# Nanobody substitutions against an SCP2 domain protein

The target is the SCP2 sterol-binding domain-containing protein from Peribacillus tepidiphilus.

Target sequence: MSELLKQFIKECNKRNHISLLLPEKGMYVKILIGESQYGFFISKEAITLELSEESHTIVQIECNLQTATAWLSGKMKLQELINQKTMKVKGSFRDVLRLESIVMLAKPY

Starting nanobody, numbered sequentially along the chain: QVQLQESGGGLVQAGGSLRLSCAASGRTSSISDMGWFRQAPGKEREFVAAIEISSGNTNYADSVKGRFTISRDNAKNTVYLQMNSLKPEDTAVYYCAANKRDAGGYMSFYWGQGTQVTVSS

Co-folded model of the target and the binder:
Amino acid sequence: MSELLKQFIKECNKRNHISLLLPEKGMYVKILIGESQYGFFISKEAITLELSEESHTIVQIECNLQTATAWLSGKMKLQELINQKTMKVKGSFRDVLRLESIVMLAKPY
Amino acid sequence: QVQLQESGGGLVQAGGSLRLSCAASGRTSSISDMGWFRQAPGKEREFVAAIEISSGNTNYADSVKGRFTISRDNAKNTVYLQMNSLKPEDTAVYYCAANKRDAGGYMSFYWGQGTQVTVSS
Repeated sequence: MSELLKQFIKECNKRNHISLLLPEKGMYVKILIGESQYGFFISKEAITLELSEESHTIVQIECNLQTATAWLSGKMKLQELINQKTMKVKGSFRDVLRLESIVMLAKPY
Repeated sequence: QVQLQESGGGLVQAGGSLRLSCAASGRTSSISDMGWFRQAPGKEREFVAAIEISSGNTNYADSVKGRFTISRDNAKNTVYLQMNSLKPEDTAVYYCAANKRDAGGYMSFYWGQGTQVTVSS
């Protein structure tokens, strides 16, 4: 999981146009896989593994490792995984859909 | 189960106006947000506007601020998108979207079939 997140963050930070989608106050994405917790923080400047105490926006995702891999690699969209009930998500409507756009733009084709 | 039905799309000249409607039916009591997205040919689907059902708080994409207004009929499960000062760049299929939350706050998403809006110059 940690290597998957590092690779995802690396791909996101390569994309100059993602900044148009980034929230002004930042967004923390928490990923729960079994008893393990992972996360990354999205801001106007960069996407990092560190949590900012100034963030008031949290998106929480529950899934297994295979589902997280399919999502973060761009194989499947977040909405598809939610509808298949392989992923459970908490967050604001806008933040969750913004997150999907960021993940989709981070992919090479 | 939630079904969303859009209406009000069509052909309009640049500078004109249209009003889209989206009626929700089925198990609607836990819908927390409704909104509009659009997709032009060859482009990714993009956010347009959303309204939080309980508060009435609205949110808009920068490209439509000041021109589009989302509203909700308090007595109905219907949201509207008033589109003014339309530009050819607004040409797209417009999709209504809703989310429901379960008791734990976990989301489900629902989409309408889409309605075509075409703005001619």

All structures and binding outcomes here are computational predictions, not assay results.

## CDR3 and the target's helices

Q: How do tyrosine in place of Asn99 and asparagine in place of Phe109, both in the nanobody's CDR3, affect complex formation?

A: It is predicted to be strongly favoured, and this becomes the parent sequence. Asn99 only lay against the target's Phe93, whereas the longer Tyr99 also reaches and hydrogen-bonds to Gln79. Asn109 trades phenylalanine's largely hydrophobic contacts for hydrogen bonds to the target's Asn83 and the backbone of Gln79.

The nanobody also shifts. Its Glu44 gains a salt bridge to Lys77 and its Phe47 meets Leu97, while its Asn59 and Trp111 lose their hydrogen bonds to the target. Neither substitution can take sole credit.

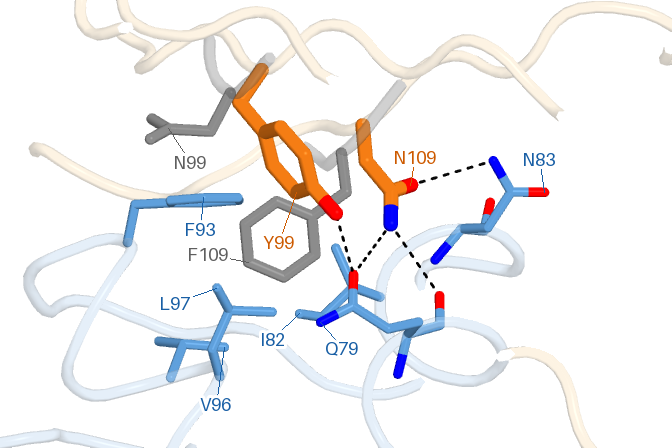
Tyrosine in place of Asn99 and asparagine in place of Phe109 near the target's Gln79, Asn83 and Phe93, with old side chains gray, new ones orange and target residues blue. Each close-up shows one of several predicted models, with close polar atoms joined by dashes; the description keeps to bonds found in a majority of the models.

Q: Would leucine in place of Tyr99 and phenylalanine in place of Tyr106 mature affinity?

A: No, predicted affinity erodes sharply, and no reliable complex emerges. In the parent, CDR3's Tyr106 lies against the target's strand residues Lys88, Val89 and Lys90 and hydrogen-bonds to Glu62. Both substitutions remove a hydroxyl, so lost hydrogen bonds to Gln79 and Glu62 may contribute.

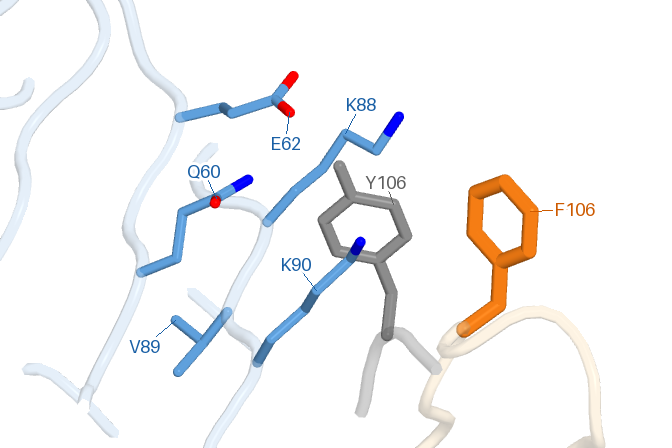
Phenylalanine in place of Tyr106, overlaid on the parent's pose near the target's Glu62 and Lys88 to Lys90.

## Around the target's Phe93

Q: Are histidine in place of CDR1's Asp33 and threonine in place of CDR3's Lys100 beneficial for engaging the target?

A: Yes, the pair is predicted to be beneficial and joins the parent sequence. His33 touches the target's Phe93 as aspartate did, and a ring may suit that aromatic neighbour better than a carboxylate. Position 100 makes no lasting contact either way, while the nanobody's Trp111 returns to Gln79. The contacts explain the gain only partly.

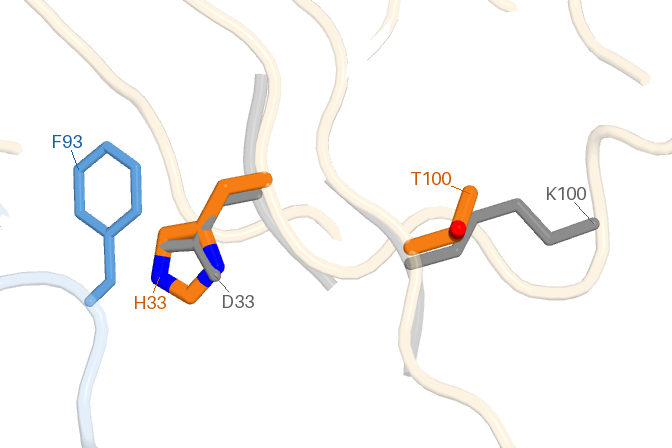
Histidine in place of Asp33 and threonine in place of Lys100, shown with the target's Phe93.

Q: What do glutamine in place of Tyr99 and leucine in place of Gly105 do to complex formation?

A: It is predicted to be heavily disfavoured, with no dependable binding arrangement. Glutamine can hydrogen-bond but offers the target's Phe93 no ring. Gly105 merely grazes the target's Val89 and Lys90, yet leucine there could crowd the strand or restrict CDR3's shape.

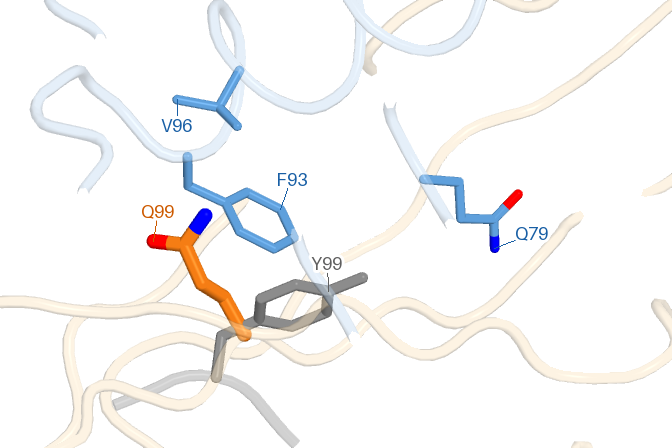
Glutamine in place of Tyr99 near the target's Gln79, Phe93 and Val96.

Q: Do isoleucine in place of His33 and isoleucine in place of CDR2's Ala50 count as affinity maturation?

A: No, modelled affinity falls steeply. Both positions touch the target's Phe93 before and after, so the contacts do not explain the loss. Two branched side chains may simply fit poorly around that ring, however hydrophobic they are.

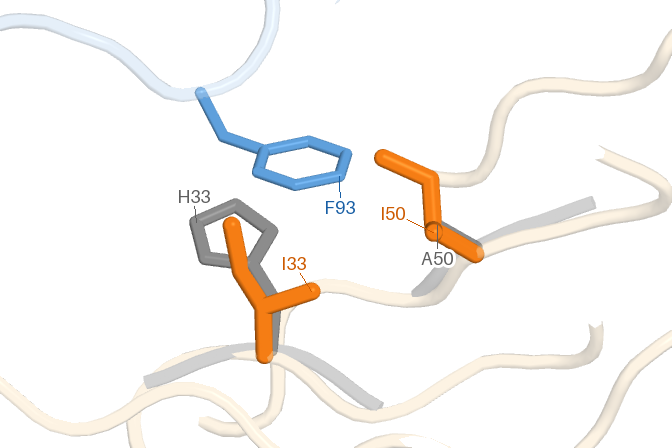
Isoleucine in place of both His33 and Ala50 beside the target's Phe93.

## CDR3 along the target's strands

Q: Can aspartate in place of Arg101 and lysine in place of Tyr106 be regarded as beneficial?

A: No, they are predicted to be highly detrimental, leaving no convincing complex. Arg101 hydrogen-bonds to the backbone of the target's Gly91, a role the short, acidic aspartate is unlikely to fill. Tyr106 bonds to both Gln60 and Glu62 in this parent. Lysine might pair with Glu62, but would also bring positive charge close to the target's Lys88 and Lys90.

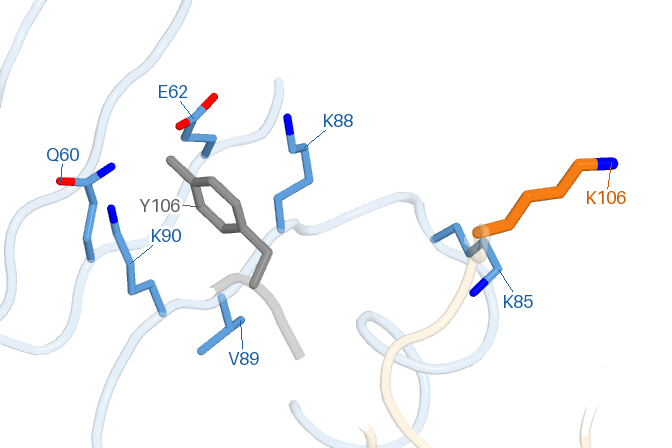
Lysine in place of Tyr106, overlaid on the parent's pose near the target's Glu62, Lys88 and Lys90.

Q: How does complex formation respond to arginine in place of Gly104 and asparagine in place of Tyr106?

A: It is predicted to be strongly disfavoured, and the nanobody finds no trustworthy placement. Gly104 uses its backbone to hydrogen-bond to the target's Lys90, whose charge could repel an arginine. Asparagine is polar but probably too short to cover the strand and reach Glu62 as tyrosine does.

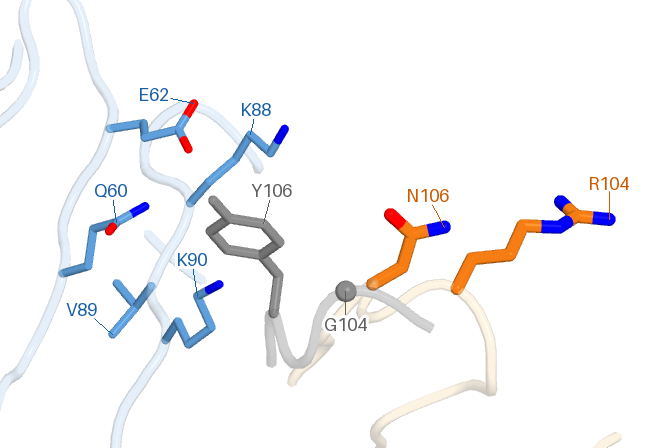
Arginine in place of Gly104 and asparagine in place of Tyr106, overlaid on the parent's pose near the target's Glu62 and Lys88 to Lys90.

Q: Would aspartate in place of His33, with asparagine in place of Tyr106, mature affinity?

A: No, computed affinity drops sharply, again without a reliable complex. Position 33 reverts to its original residue, which could already touch the target's Phe93. Asn106 is shared with the previous trial, making the loss of tyrosine's strand contacts the likelier cause.

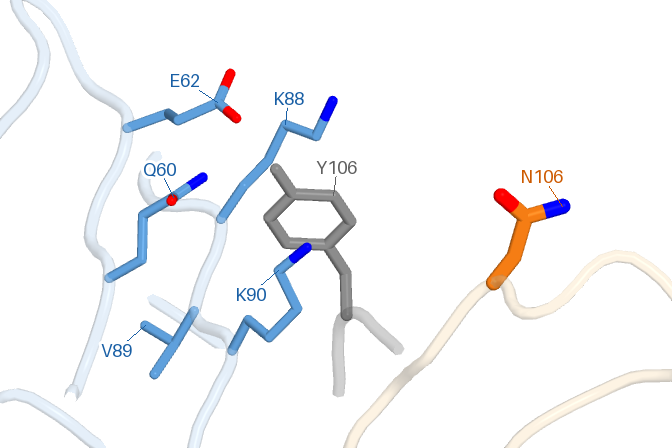
Asparagine in place of Tyr106, overlaid on the parent's pose near the target's Gln60, Glu62 and Lys88 to Lys90.

Q: Does engagement benefit from asparagine in place of Arg101 and tryptophan in place of Met107?

A: No, the pair is predicted to be inconsequential, so the parent stays. Asn101 loses the hydrogen bond to the target's Gly91 backbone, but Trp107 makes one, perhaps compensating. Tryptophan also keeps methionine's backbone pairing with Val89, while leaning on Phe93 instead of Ile82 and Val96. The nanobody's Phe37 loses touch with Leu97.

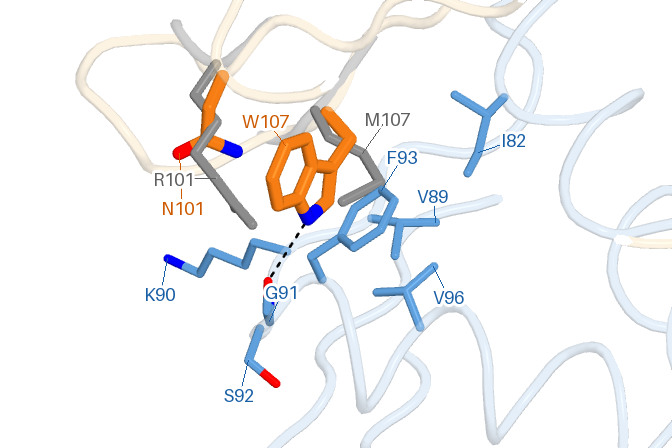
Asparagine in place of Arg101 and tryptophan in place of Met107 near the target's Val89, Gly91 and Phe93.

## Between the Gln79 helix and the strands

Q: What happens to complex formation with asparagine in place of Tyr99 and phenylalanine in place of Asn109?

A: It is predicted to be greatly disfavoured, with no credible arrangement. This undoes the first trial, removing the residues that hydrogen-bond to the target's Gln79 and Asn83. The starting design did form a modelled complex with Asn99 and Phe109, so their effect may depend on the surrounding sequence.

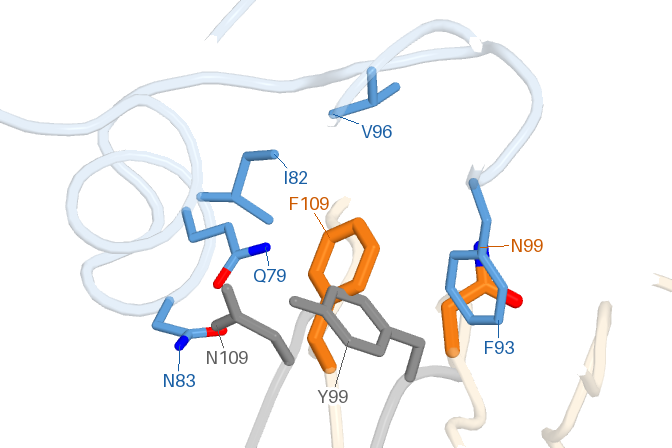
Asparagine in place of Tyr99 and phenylalanine in place of Asn109 near the target's Gln79, Asn83 and Phe93.

Q: Are serine in place of Gly104 and histidine in place of Tyr106 affinity-maturing?

A: No, predicted affinity erodes badly, and the placement is uncertain. Histidine offers a ring and hydrogen bonding, but may fall short of the target's Gln60 and Glu62. Serine could also disturb the backbone shape that lets Gly104 bond to the target's Lys90.

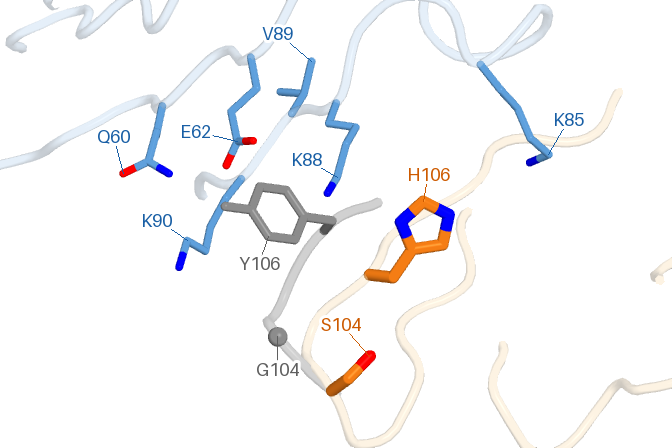
Serine in place of Gly104 and histidine in place of Tyr106, overlaid on the parent's pose near the target's Gln60, Glu62 and Lys90.

Q: Do aspartate in place of Tyr106 and threonine in place of Tyr110 help engagement?

A: No, they are predicted to be very detrimental, yielding no dependable complex. Aspartate gives up the ring and puts negative charge near the target's Glu62. Tyr110 has no persistent target contact, so any effect there is probably indirect.

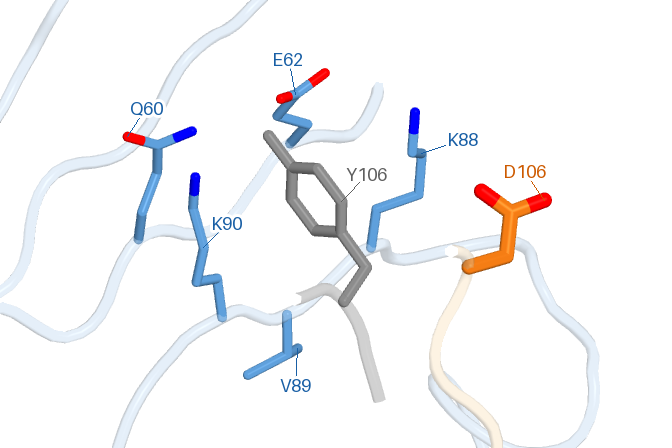
Aspartate in place of Tyr106, overlaid on the parent's pose near the target's Glu62 and Lys88 to Lys90.

Q: How does complex formation fare with aspartate in place of Gly104 and serine in place of Asn109?

A: It is predicted to be strongly disfavoured. Asp104 keeps the backbone hydrogen bond to the target's Lys90. Ser109, however, only brushes the helix where asparagine bonded to Gln79 and Asn83, and the nanobody's Glu44 loses contact with the target's Met104. The lost helix bonds are a plausible cause, though aspartate may contribute.

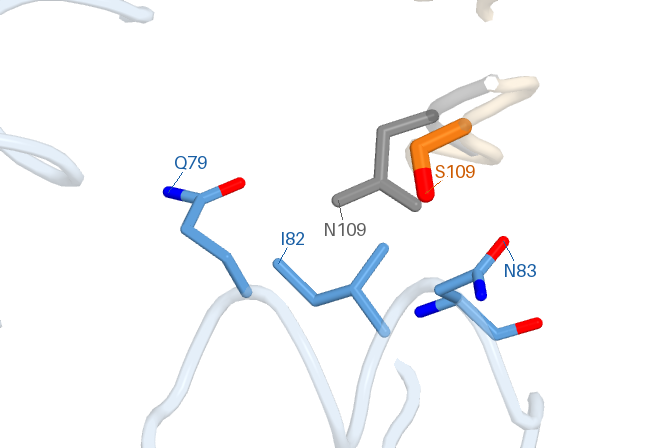
Serine in place of Asn109 beside the target's Gln79, Ile82 and Asn83.

Q: Would tryptophan in place of Ala50 and glutamate in place of Tyr106 mature affinity?

A: No, modelled affinity suffers a large loss. Glu106 retains contact only with the target's Lys88, giving up the bonds to Gln60 and Glu62. Trp50 still touches Phe93, but its bulk may hold the framework away: the nanobody's Phe37 and Phe47 leave Leu97, and Glu44 leaves the target's Met104.

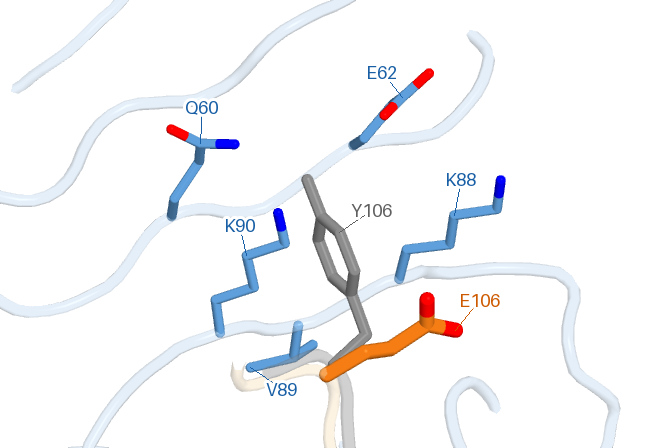
Glutamate in place of Tyr106 near the target's Gln60, Glu62 and Lys88 to Lys90.

## The Gly91 loop and neighbouring helices

Q: Are aspartate in place of His33 and tyrosine in place of Arg101 beneficial for engagement?

A: No, the predicted effect is negligible, and the parent is kept. Tyr101 hydrogen-bonds to the target's backbone at Phe93 as well as Gly91, and Asp33 still touches Phe93. Meanwhile, Tyr106 loses its bond to Gln60 and its contact with Val89. Gains and losses may cancel.

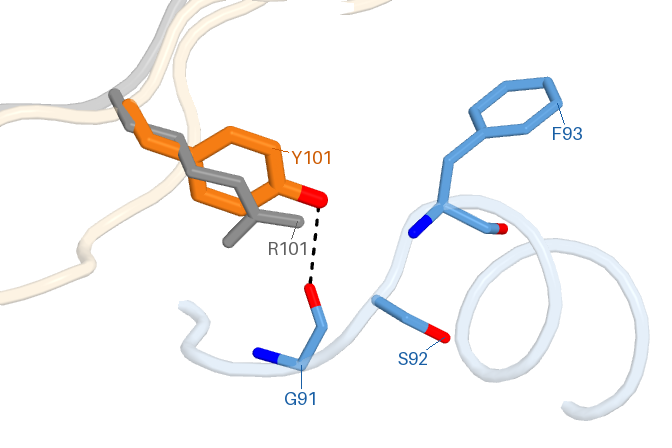
Tyrosine in place of Arg101 beside the target's Gly91, Ser92 and Phe93.

Q: What do isoleucine in place of Tyr99 and threonine in place of Asn109 mean for complex formation?

A: It is predicted to be about unchanged, so neither is kept. The nanobody repositions, with Ile99 giving up Gln79 and resting against the target's Phe93 and Leu97. Thr109 bonds to Gln79 and Asn83 through its own backbone, and also meets Leu97 and hydrogen-bonds to the target's Glu100.

In the framework, Glu44 loses its salt bridge to Lys77, while Phe37, Arg45 and Phe47 gain contacts with the target's Phe93, Ser101 and Arg94, respectively. Tyr99 and Asn109 thus appear replaceable when a different fit is available.

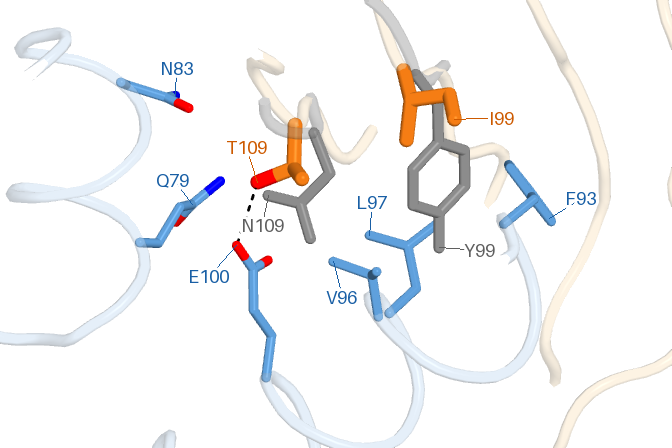
Isoleucine in place of Tyr99 and threonine in place of Asn109, with the parent overlaid on the new pose near the target's Gln79, Asn83, Phe93, Leu97 and Glu100.

Q: Would valine in place of CDR1's Met34 and tyrosine in place of Arg101 mature affinity?

A: Yes, predicted affinity improves, and both enter the parent sequence. Tyr101 again bonds to the target's backbone at Gly91 and Phe93, although Asn109 gives up a bond to Gln79. Neither residue at position 34 steadily touches the target. Tyr101 brought no net gain alongside Asp33, so keeping His33 or an indirect effect of Val34 may matter.

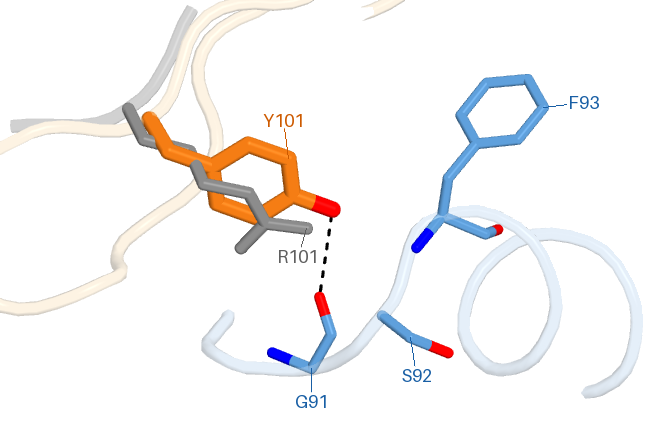
Tyrosine in place of Arg101, shown with the target's Gly91, Ser92 and Phe93.

## The whole interface

This last variant is the best overall, predicted to bind far better than the start through a confidently modelled interface. It carries His33, Val34, Tyr99, Thr100, Tyr101 and Asn109.

Final sequence: QVQLQESGGGLVQAGGSLRLSCAASGRTSSISHVGWFRQAPGKEREFVAAIEISSGNTNYADSVKGRFTISRDNAKNTVYLQMNSLKPEDTAVYYCAAYTYDAGGYMSNYWGQGTQVTVSS

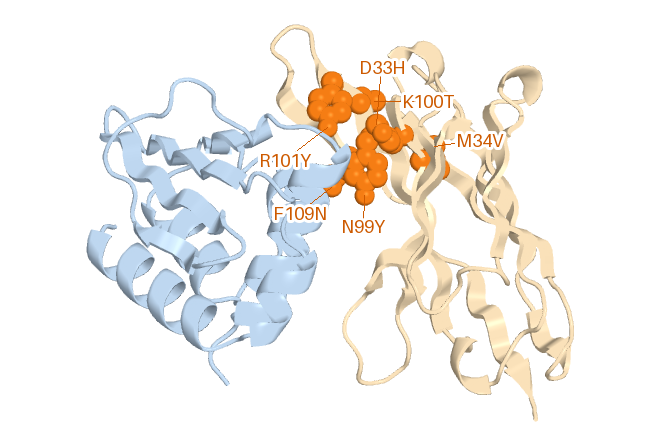
The whole final complex, with the target pale blue, the nanobody pale orange and the side chains that differ from the start drawn as orange spheres.

For this target, the predictions favour a nanobody that surrounds Phe93 and hydrogen-bonds to the surfaces on either side. His33, a small Ala50, Tyr99 and Met107 enclose that ring, and tryptophan appears tolerable at 107. Framework Phe37 and Phe47 cover the target's Leu97, while acidic Glu44 pairs with Lys77.

At the target's Gln79 and Asn83, the favoured partners are an aromatic hydrogen-bonder at 99 and a small amide at 109, with isoleucine and threonine a comparable pair in a shifted fit. Along the strands, Tyr106 supplies a ring for Lys88 to Lys90 and a hydroxyl for Glu62, while the backbones of Gly104 and Met107 bond to Lys90 and Val89. Tyrosine at 101 can reach the target's backbone at Gly91 and Phe93.

The predictions argue against replacing Tyr106 or Gly104, adding bulk at 50 or shrinking 109 to serine. Every such variant fared much worse, though each carried a second substitution that may share the blame.